User: What chemical problem does this site on the bacterial endoribonuclease YbeY pose for a nanobody?

Expert: It mixes aromatic and aliphatic side chains with acidic ones, so a binder must cover greasy surface without stranding charges. All structures and outcomes here are model predictions, and experiments might disagree.

User: Here is the target: MSLFINVSGYKLVENKNITLILDSYLPNNLSTNKVSFDIVFVSKAKIQEMNKKYLNKDSATDVLSFALDQDFQTSSNLDQTINLGDVFICREMAKAKEHEINFLIVHGFLHLIGLDHSSLRQSQKWDKIEKKILTDLVIN

The starting nanobody, our first template, is: EVQLVESGGGLVQAGGSLRLFCAASGFTLSGSEVAWLRQAPGKRREWVALISPFDRLYYADSVKDRFTISRDNAKNTVSLQMNSLKPEDTAIYFCARKPRGRPSLWGQGTQVTVSS

In silico complex, binder last:
Amino acid sequence: MSLFINVSGYKLVENKNITLILDSYLPNNLSTNKVSFDIVFVSKAKIQEMNKKYLNKDSATDVLSFALDQDFQTSSNLDQTINLGDVFICREMAKAKEHEINFLIVHGFLHLIGLDHSSLRQSQKWDKIEKKILTDLVIN
Amino acid sequence: EVQLVESGGGLVQAGGSLRLFCAASGFTLSGSEVAWLRQAPGKRREWVALISPFDRLYYADSVKDRFTISRDNAKNTVSLQMNSLKPEDTAIYFCARKPRGRPSLWGQGTQVTVSS
């Protein structure tokens, strides 16, 4: 298993199953690397500030993800741990929207590996992969 | 004209320290993803450290616990504190900025030489 998930800002009950499942969905170009991303739990005020700064939206959200530029990391070092970036989660907003934390983790992960859902084609690909991962999480 | 300029390189003995600076002109570094990379003669350019738009810090395994990246928004700089330097740290050090939706901007580099 090459994927490592670091969690901060809240004591999340570890689900090794989600890490194993997400590891199997890493892009092939990362299959020879150690790969990590961070889940950072933040307050409603903090995530609203971040959403304004990053997306120019003055509102709180339950999840916000930042993919780090992989080209700096992959083109430079062949044996380096690749940092995908951060998934920021606001528990208060997740509860208000009735979204499960595992759903938000999967959603953030798909952004970190470079998927997008802004076009019809991208949304169809996103929905297929997301549904498969969430199904795997329920079955396993 | 937009530029990144590295400074602070030089000659230092093994075990010593240096602080590199990446200064931006023509734009602000606040909220930018900024990286330090290095290239030794005859070797491929390698990533060293990165600071995210929200000031999260990331390091290559080879420099972790020895190097510290930081941002000073008031001076419009990103710096790299390099401690416990080794001869294998000898390289030209570059800073690069990845603006959202635009090509990366690179500096010209600053030479760091670590003598044994």

Numbering is sequential along each chain, with no antibody scheme. If we make L50F, R100K and S104I, do we lose predicted affinity? Binder Leu50 rests on target Leu68, Arg100 grazes target Leu55, and Ser104 meets target Phe72.

Expert: Yes, predicted affinity falls. No reliable pose emerges, so crowding by the larger residues at 50 and 104 is only a guess.

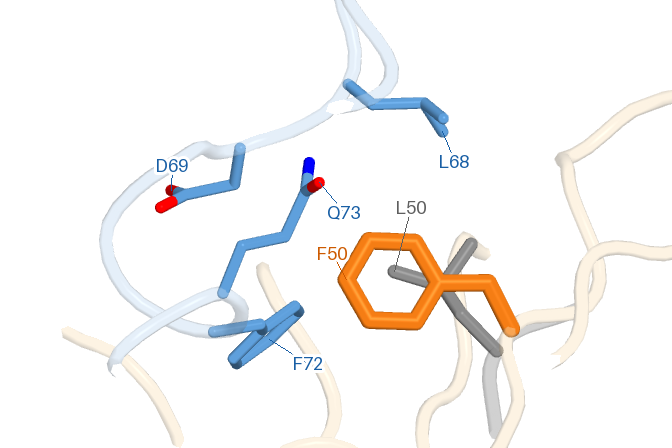
L50F near target Leu68 and Phe72, with the old side chain gray, the new one orange and target residues blue. These views use one predicted model apiece and draw its polar contacts as dashes; only those that persist from model to model count as bonds in the text.

User: Is the P53V, R56L mutant worth pursuing? In CDR2, Pro53 has no steady contact, while Arg56 forms salt bridges with target Asp38 and Asp86 and lies against Phe88.

Expert: No, it is predicted to bind worse, and its placement is uncertain. Leucine cannot pair with those carboxylates, a likely cost, though P53V may contribute.

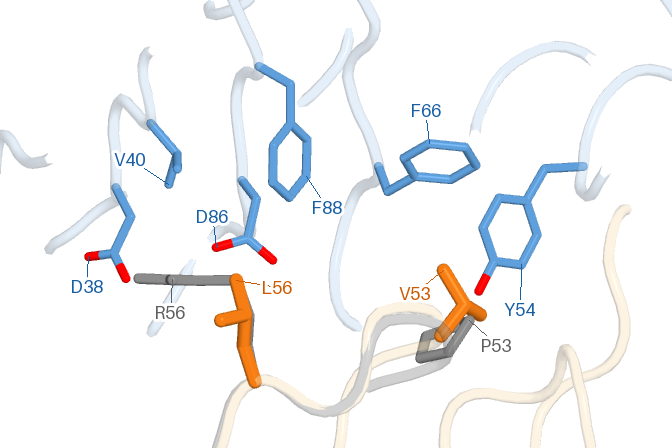
R56L and P53V near target Asp38, Asp86 and Phe88.

User: Which is predicted to bind more tightly, the E33R, K98Y mutant or the template? Glu33 in CDR1 touches target Leu68 and Asp69, hydrogen bonding to the latter's backbone despite their like charges. Lys98 in CDR3 pairs with that aspartate and touches Phe72.

Expert: The template, by a wide predicted margin. The mutant has no dependable pose. Arginine might seem to suit target Asp69, but these changes probably sacrifice both the backbone bond and the existing salt bridge.

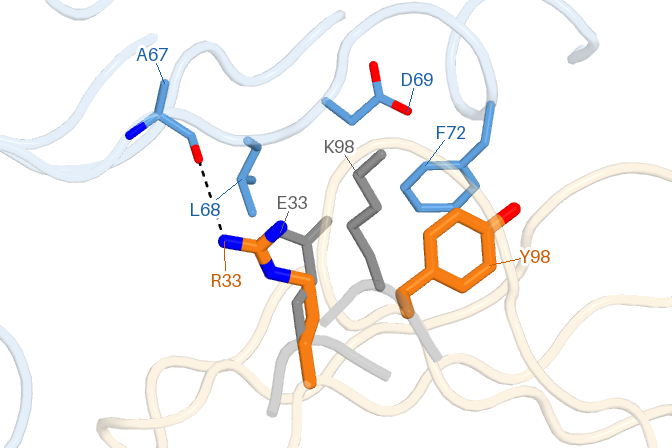
E33R and K98Y near target Leu68, Asp69 and Phe72.

User: Are F54V and Y58R together neutral for predicted binding? In CDR2, Phe54 sits against target Met50, Tyr54 and Phe66. Tyr58 touches target Leu68 and Asn83 and hydrogen bonds to Asp86.

Expert: No, they are predicted to help, and this mutant becomes the template. Val54 contacts target Tyr54, Phe66 and Phe88. Arg58 keeps the Asn83 contact and joins Arg56 in bridging to target Asp38 and Asp86, although Lys98 loses its salt bridge. Extra positive charge at the acidic pair plausibly helps, but valine's share is unknown.

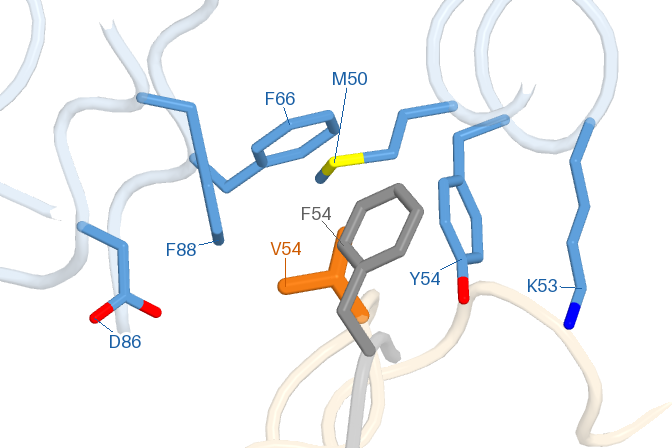
F54V near target Met50, Tyr54, Phe66 and Phe88.

User: Binder Ser52 only brushes target Leu68 and Asp86. Is S52D expected to cost affinity?

Expert: Yes, predicted affinity falls sharply, and no clear pose remains. The new carboxylate probably repels target Asp86, so even a marginal contact can restrict what a position accepts.

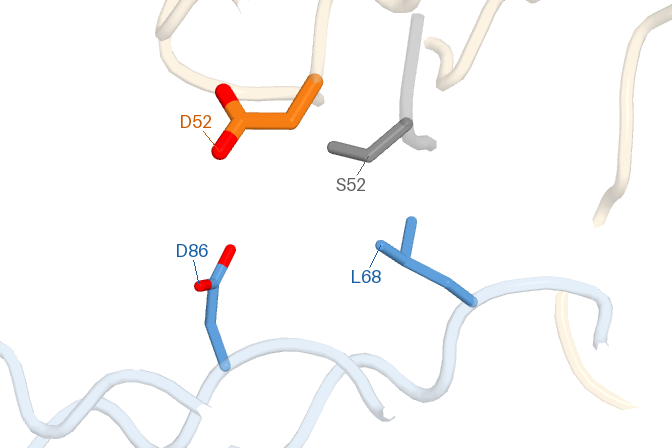
S52D near target Leu68 and Asp86.

User: Is a mutant with A35I, L50D and S104D worth pursuing? Binder Ala35 and Ser104 contact target Phe72, and Leu50 contacts target Leu68.

Expert: No, it is expected to bind far worse and cannot be placed reliably. Carboxylates are costly to bury against greasy residues, and isoleucine may crowd the ring.

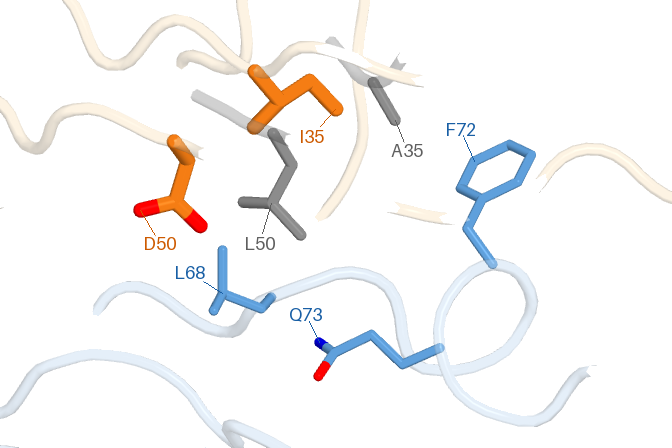
L50D and A35I near target Leu68, Phe72 and Gln73.

User: How does R56Y with R58L compare with the template? Both arginines pair with target Asp38 and Asp86.

Expert: The template is predicted to bind much more tightly. The mutant finds no convincing pose, presumably because the acidic pair loses both its positive partners.

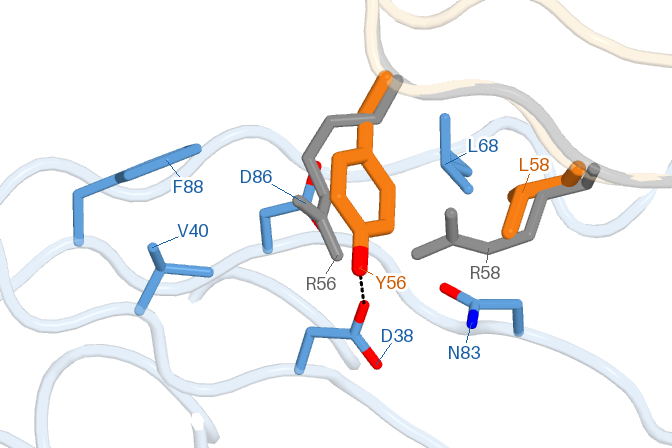
R56Y and R58L near target Asp38 and Asp86.

User: Is E33N neutral? Binder Glu33 now touches target Leu68, Asp69 and Phe72, and still bonds to the Asp69 backbone.

Expert: No, it is detrimental in the prediction. Asn33 keeps target Leu68 and bonds to the Ala67 backbone instead, giving up Asp69 and Phe72. The lost contacts or the lost charge may be responsible.

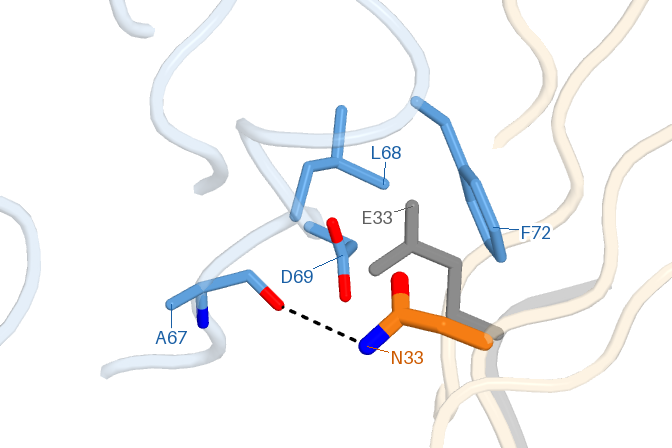
E33N near target Ala67, Leu68, Asp69 and Phe72.

User: Do we lose modelled affinity with E33L and L50T? Binder Glu33 has those same contacts, and Leu50 leans on target Leu68.

Expert: Yes, modelled affinity drops. Leu33 touches target Leu68 and Phe72 but cannot make the hydrogen bond, and Thr50 scarcely reaches Leu68. Either loss could matter.

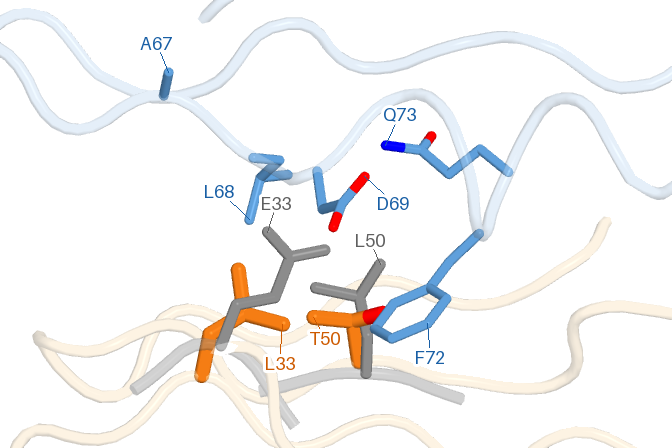
E33L and L50T near target Leu68, Asp69 and Phe72.

User: Is the R56H, R58L, K98Y mutant worth pursuing? The arginines engage target Asp38 and Asp86, while Lys98 lies against target Asp69 and Phe72.

Expert: No, predicted binding is far worse, with no trustworthy pose. Histidine is short and mostly uncharged, so the acidic pair probably goes unmatched again.

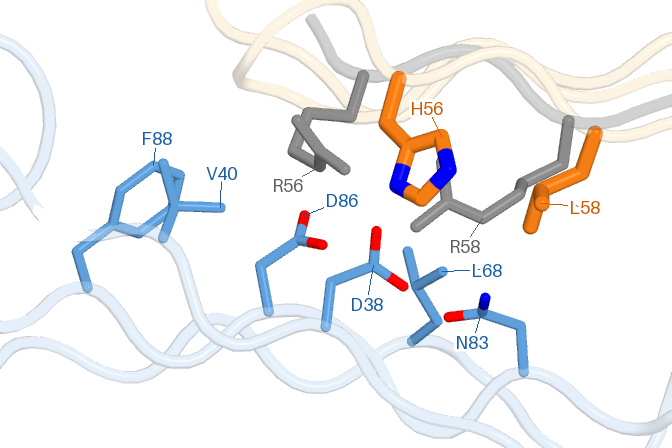
R56H and R58L near target Asp38 and Asp86.

User: Which is expected to bind more tightly, the template or a mutant with E33D, P53I and A96M? Binder Glu33 contacts target Leu68, Asp69 and Phe72, Pro53 skims target Tyr54 and Leu68, and Ala96 in CDR3 meets target Phe72.

Expert: The mutant is predicted to, and it becomes the template. Asp33 keeps only target Leu68, so the backbone bond is dispensable here. Ile53 grazes target Tyr54 and Phe66. Met96 lies against target Phe72, which gains binder Leu50 but loses Lys98, Ser104 and Trp106. Framework Arg45 and Trp47 add backbone hydrogen bonds to target Asn77 and Gln80. Flexible methionine may fit the ring better than alanine, but no change is tested alone.

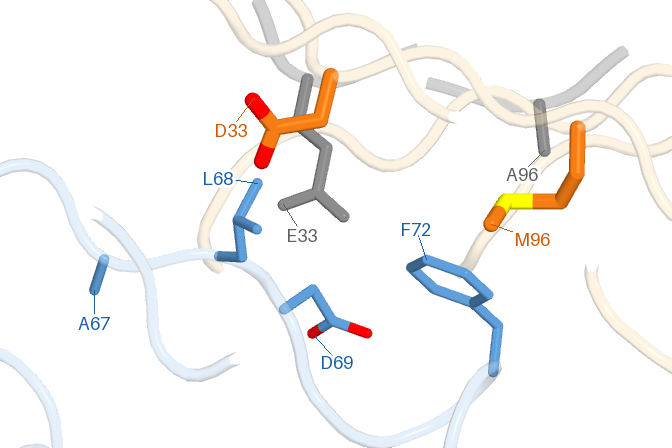
E33D and A96M near target Leu68, Asp69 and Phe72.

User: Is I53W with R56A neutral? Binder Ile53 lightly touches target Tyr54 and Phe66, and Arg56 spans target Asp38, Asp86 and Phe88.

Expert: No, it is strongly detrimental in the model, and the pose is unresolved. Alanine offers neither charge nor reach, as might be feared from the earlier losses of Arg56, though tryptophan's bulk could also hurt.

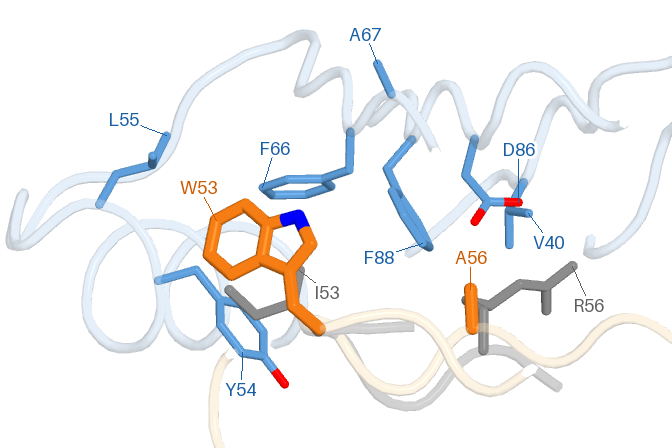
R56A and I53W near target Tyr54, Phe66, Asp86 and Phe88.

User: Val34 in CDR1 has no steady target contact. If we make V34A, do we lose computed affinity?

Expert: No, we gain it in the prediction, and this mutant is the new template. Ala34 makes no steady contact either. Binder Trp106 returns to target Phe72, while Trp47 loses a backbone bond to target Ser76. The contacts don't explain the gain, which may be indirect.

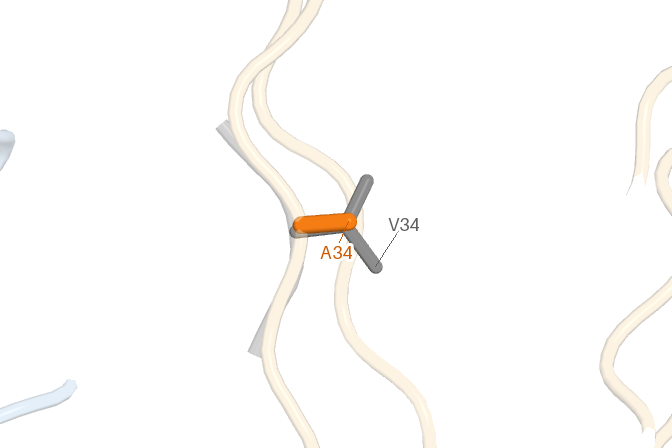
V34A, with no target residue close enough to be drawn.

User: Is the D33E, M96A, K98R mutant worth pursuing? Binder Asp33, Met96 and Lys98 touch target Leu68, Phe72 and Asp69, respectively.

Expert: No, it is computed to bind worse. Glu33 regains its backbone bond, though its charge sits near target Asp69, and Arg98 forms salt bridges with target Asp69 and Asp71. Ala96 still touches target Phe72, but framework Leu37 and Trp47 lose it. Enclosing that ring may matter more than adding salt bridges nearby.

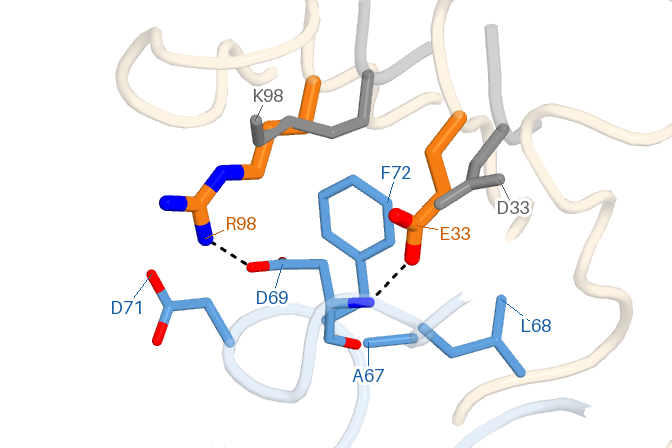
D33E and K98R near target Asp69, Asp71 and Phe72.

User: Which is modelled as the tighter binder, A35L with I53V or the template? Binder Ala35 sits against target Phe72, and Ile53 brushes target Tyr54 and Phe66.

Expert: The template, by a large computed margin. Leu35 still touches target Phe72, but binder Leu37 and Trp106 no longer do, and Val53 only grazes target Tyr54. Leucine may push the ring out of its pocket, though I53V could contribute.

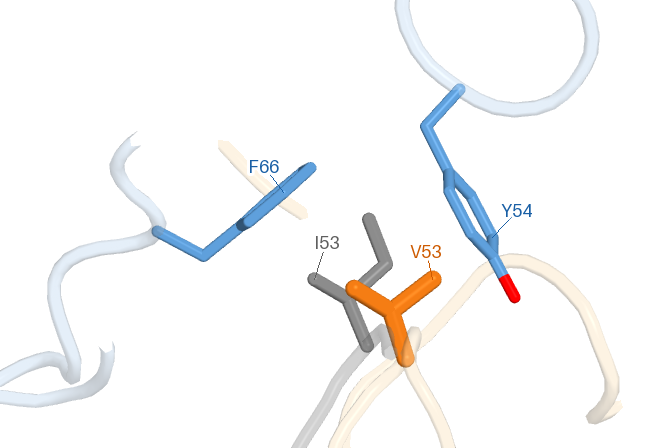
I53V near target Tyr54 and Phe66.

User: Are L50N, R58K and K98L neutral together? Binder Leu50 contacts target Phe72, and Lys98 target Asp69. Besides its salt bridges, Arg58 now lies along target Leu68 and hydrogen bonds to Asn83 and the Gly85 backbone.

Expert: No, they are predicted to be very damaging. Lys58 keeps the salt bridges but not the hydrogen bonds. Leu98 reaches target Leu68 and Phe72, yet binder Asn50 and Trp106 lose the ring. Charge alone may not replace arginine's broad bonding group, and polar asparagine probably suits the pocket poorly.

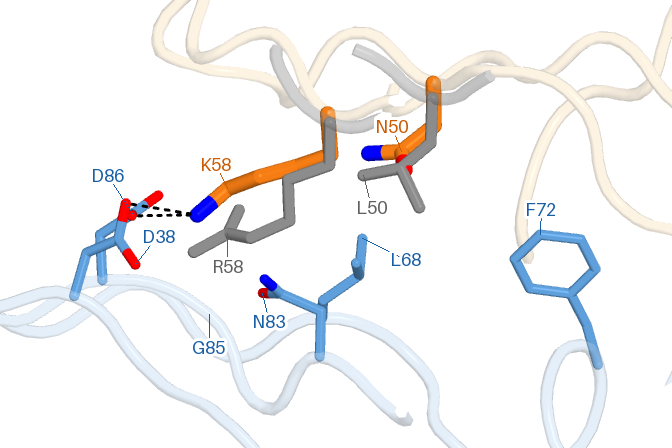
R58K and L50N near target Asp38, Phe72, Asn83 and Asp86.

User: Are L50G, D55S and R58W predicted to cost affinity? Binder Leu50 meets target Phe72, Asp55 skims target Tyr54, and Arg58 bonds to target Asp38, Asp86, Asn83 and Gly85.

Expert: Yes, expected affinity falls steeply, with no credible pose. Glycine likely leaves a gap beside the ring, and tryptophan cannot form salt bridges. The role of D55S is unclear.

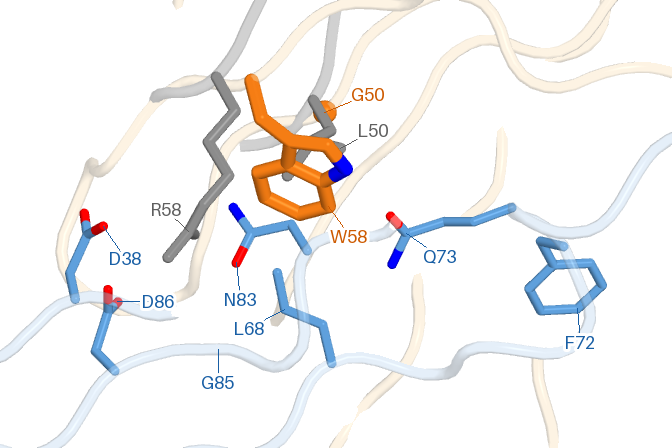
R58W and L50G near target Asp38, Phe72 and Asp86.

User: Is the R58Y, M96A, K98R mutant worth pursuing? Binder Arg58 holds the acidic pair, Met96 touches target Phe72, and Lys98 target Asp69.

Expert: No, it is predicted to bind far worse. Tyr58 hydrogen bonds to target Asp86 but has no salt bridges, Ala96 still meets Phe72, and Arg98 pairs with Asp69 and Asp71. M96A and K98R cost less when accompanied by D33E, which suggests that losing Arg58 adds to the damage.

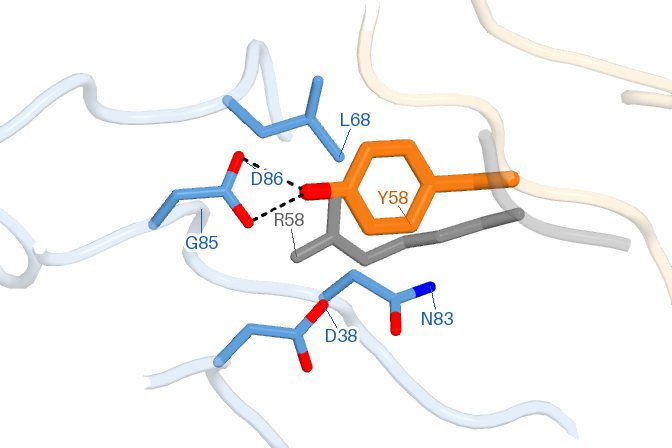
R58Y near target Asp38, Asn83 and Asp86.

User: Which design is best overall?

Expert: The template carrying E33D, V34A, P53I, F54V, Y58R and A96M. It has a confidently modelled interface and is predicted to bind far better than the start: EVQLVESGGGLVQAGGSLRLFCAASGFTLSGSDAAWLRQAPGKRREWVALISIVDRLRYADSVKDRFTISRDNAKNTVSLQMNSLKPEDTAIYFCMRKPRGRPSLWGQGTQVTVSS

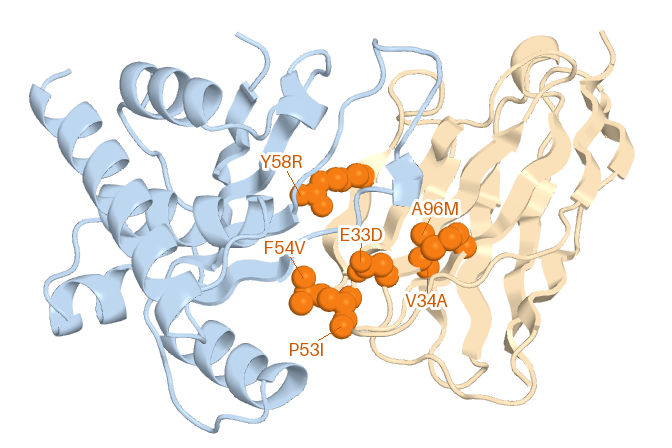
The whole final complex, with the target pale blue, the binder pale orange and side chains that differ from the start as orange spheres.

User: What does this target want from a binder?

Expert: The predictions favor arginines at binder positions 56 and 58, facing target Asp38 and Asp86. They also favor a hydrophobic pocket for target Phe72, built from small Ala35 with Leu37, Trp47, Leu50, Met96 and Trp106. Binder Val54 covers target Met50, Tyr54, Phe66 and Phe88, Asp33 and Lys98 rest on target Leu68 and Asp69, and alanine is preferred to valine at 34.

They disfavor an acid at binder position 52 and, on the evidence of combined changes, replacing either arginine, enlarging Ala35 or swapping out Leu50. Extra salt bridges from position 98 do not appear to make up for losses at the pocket or the acidic pair.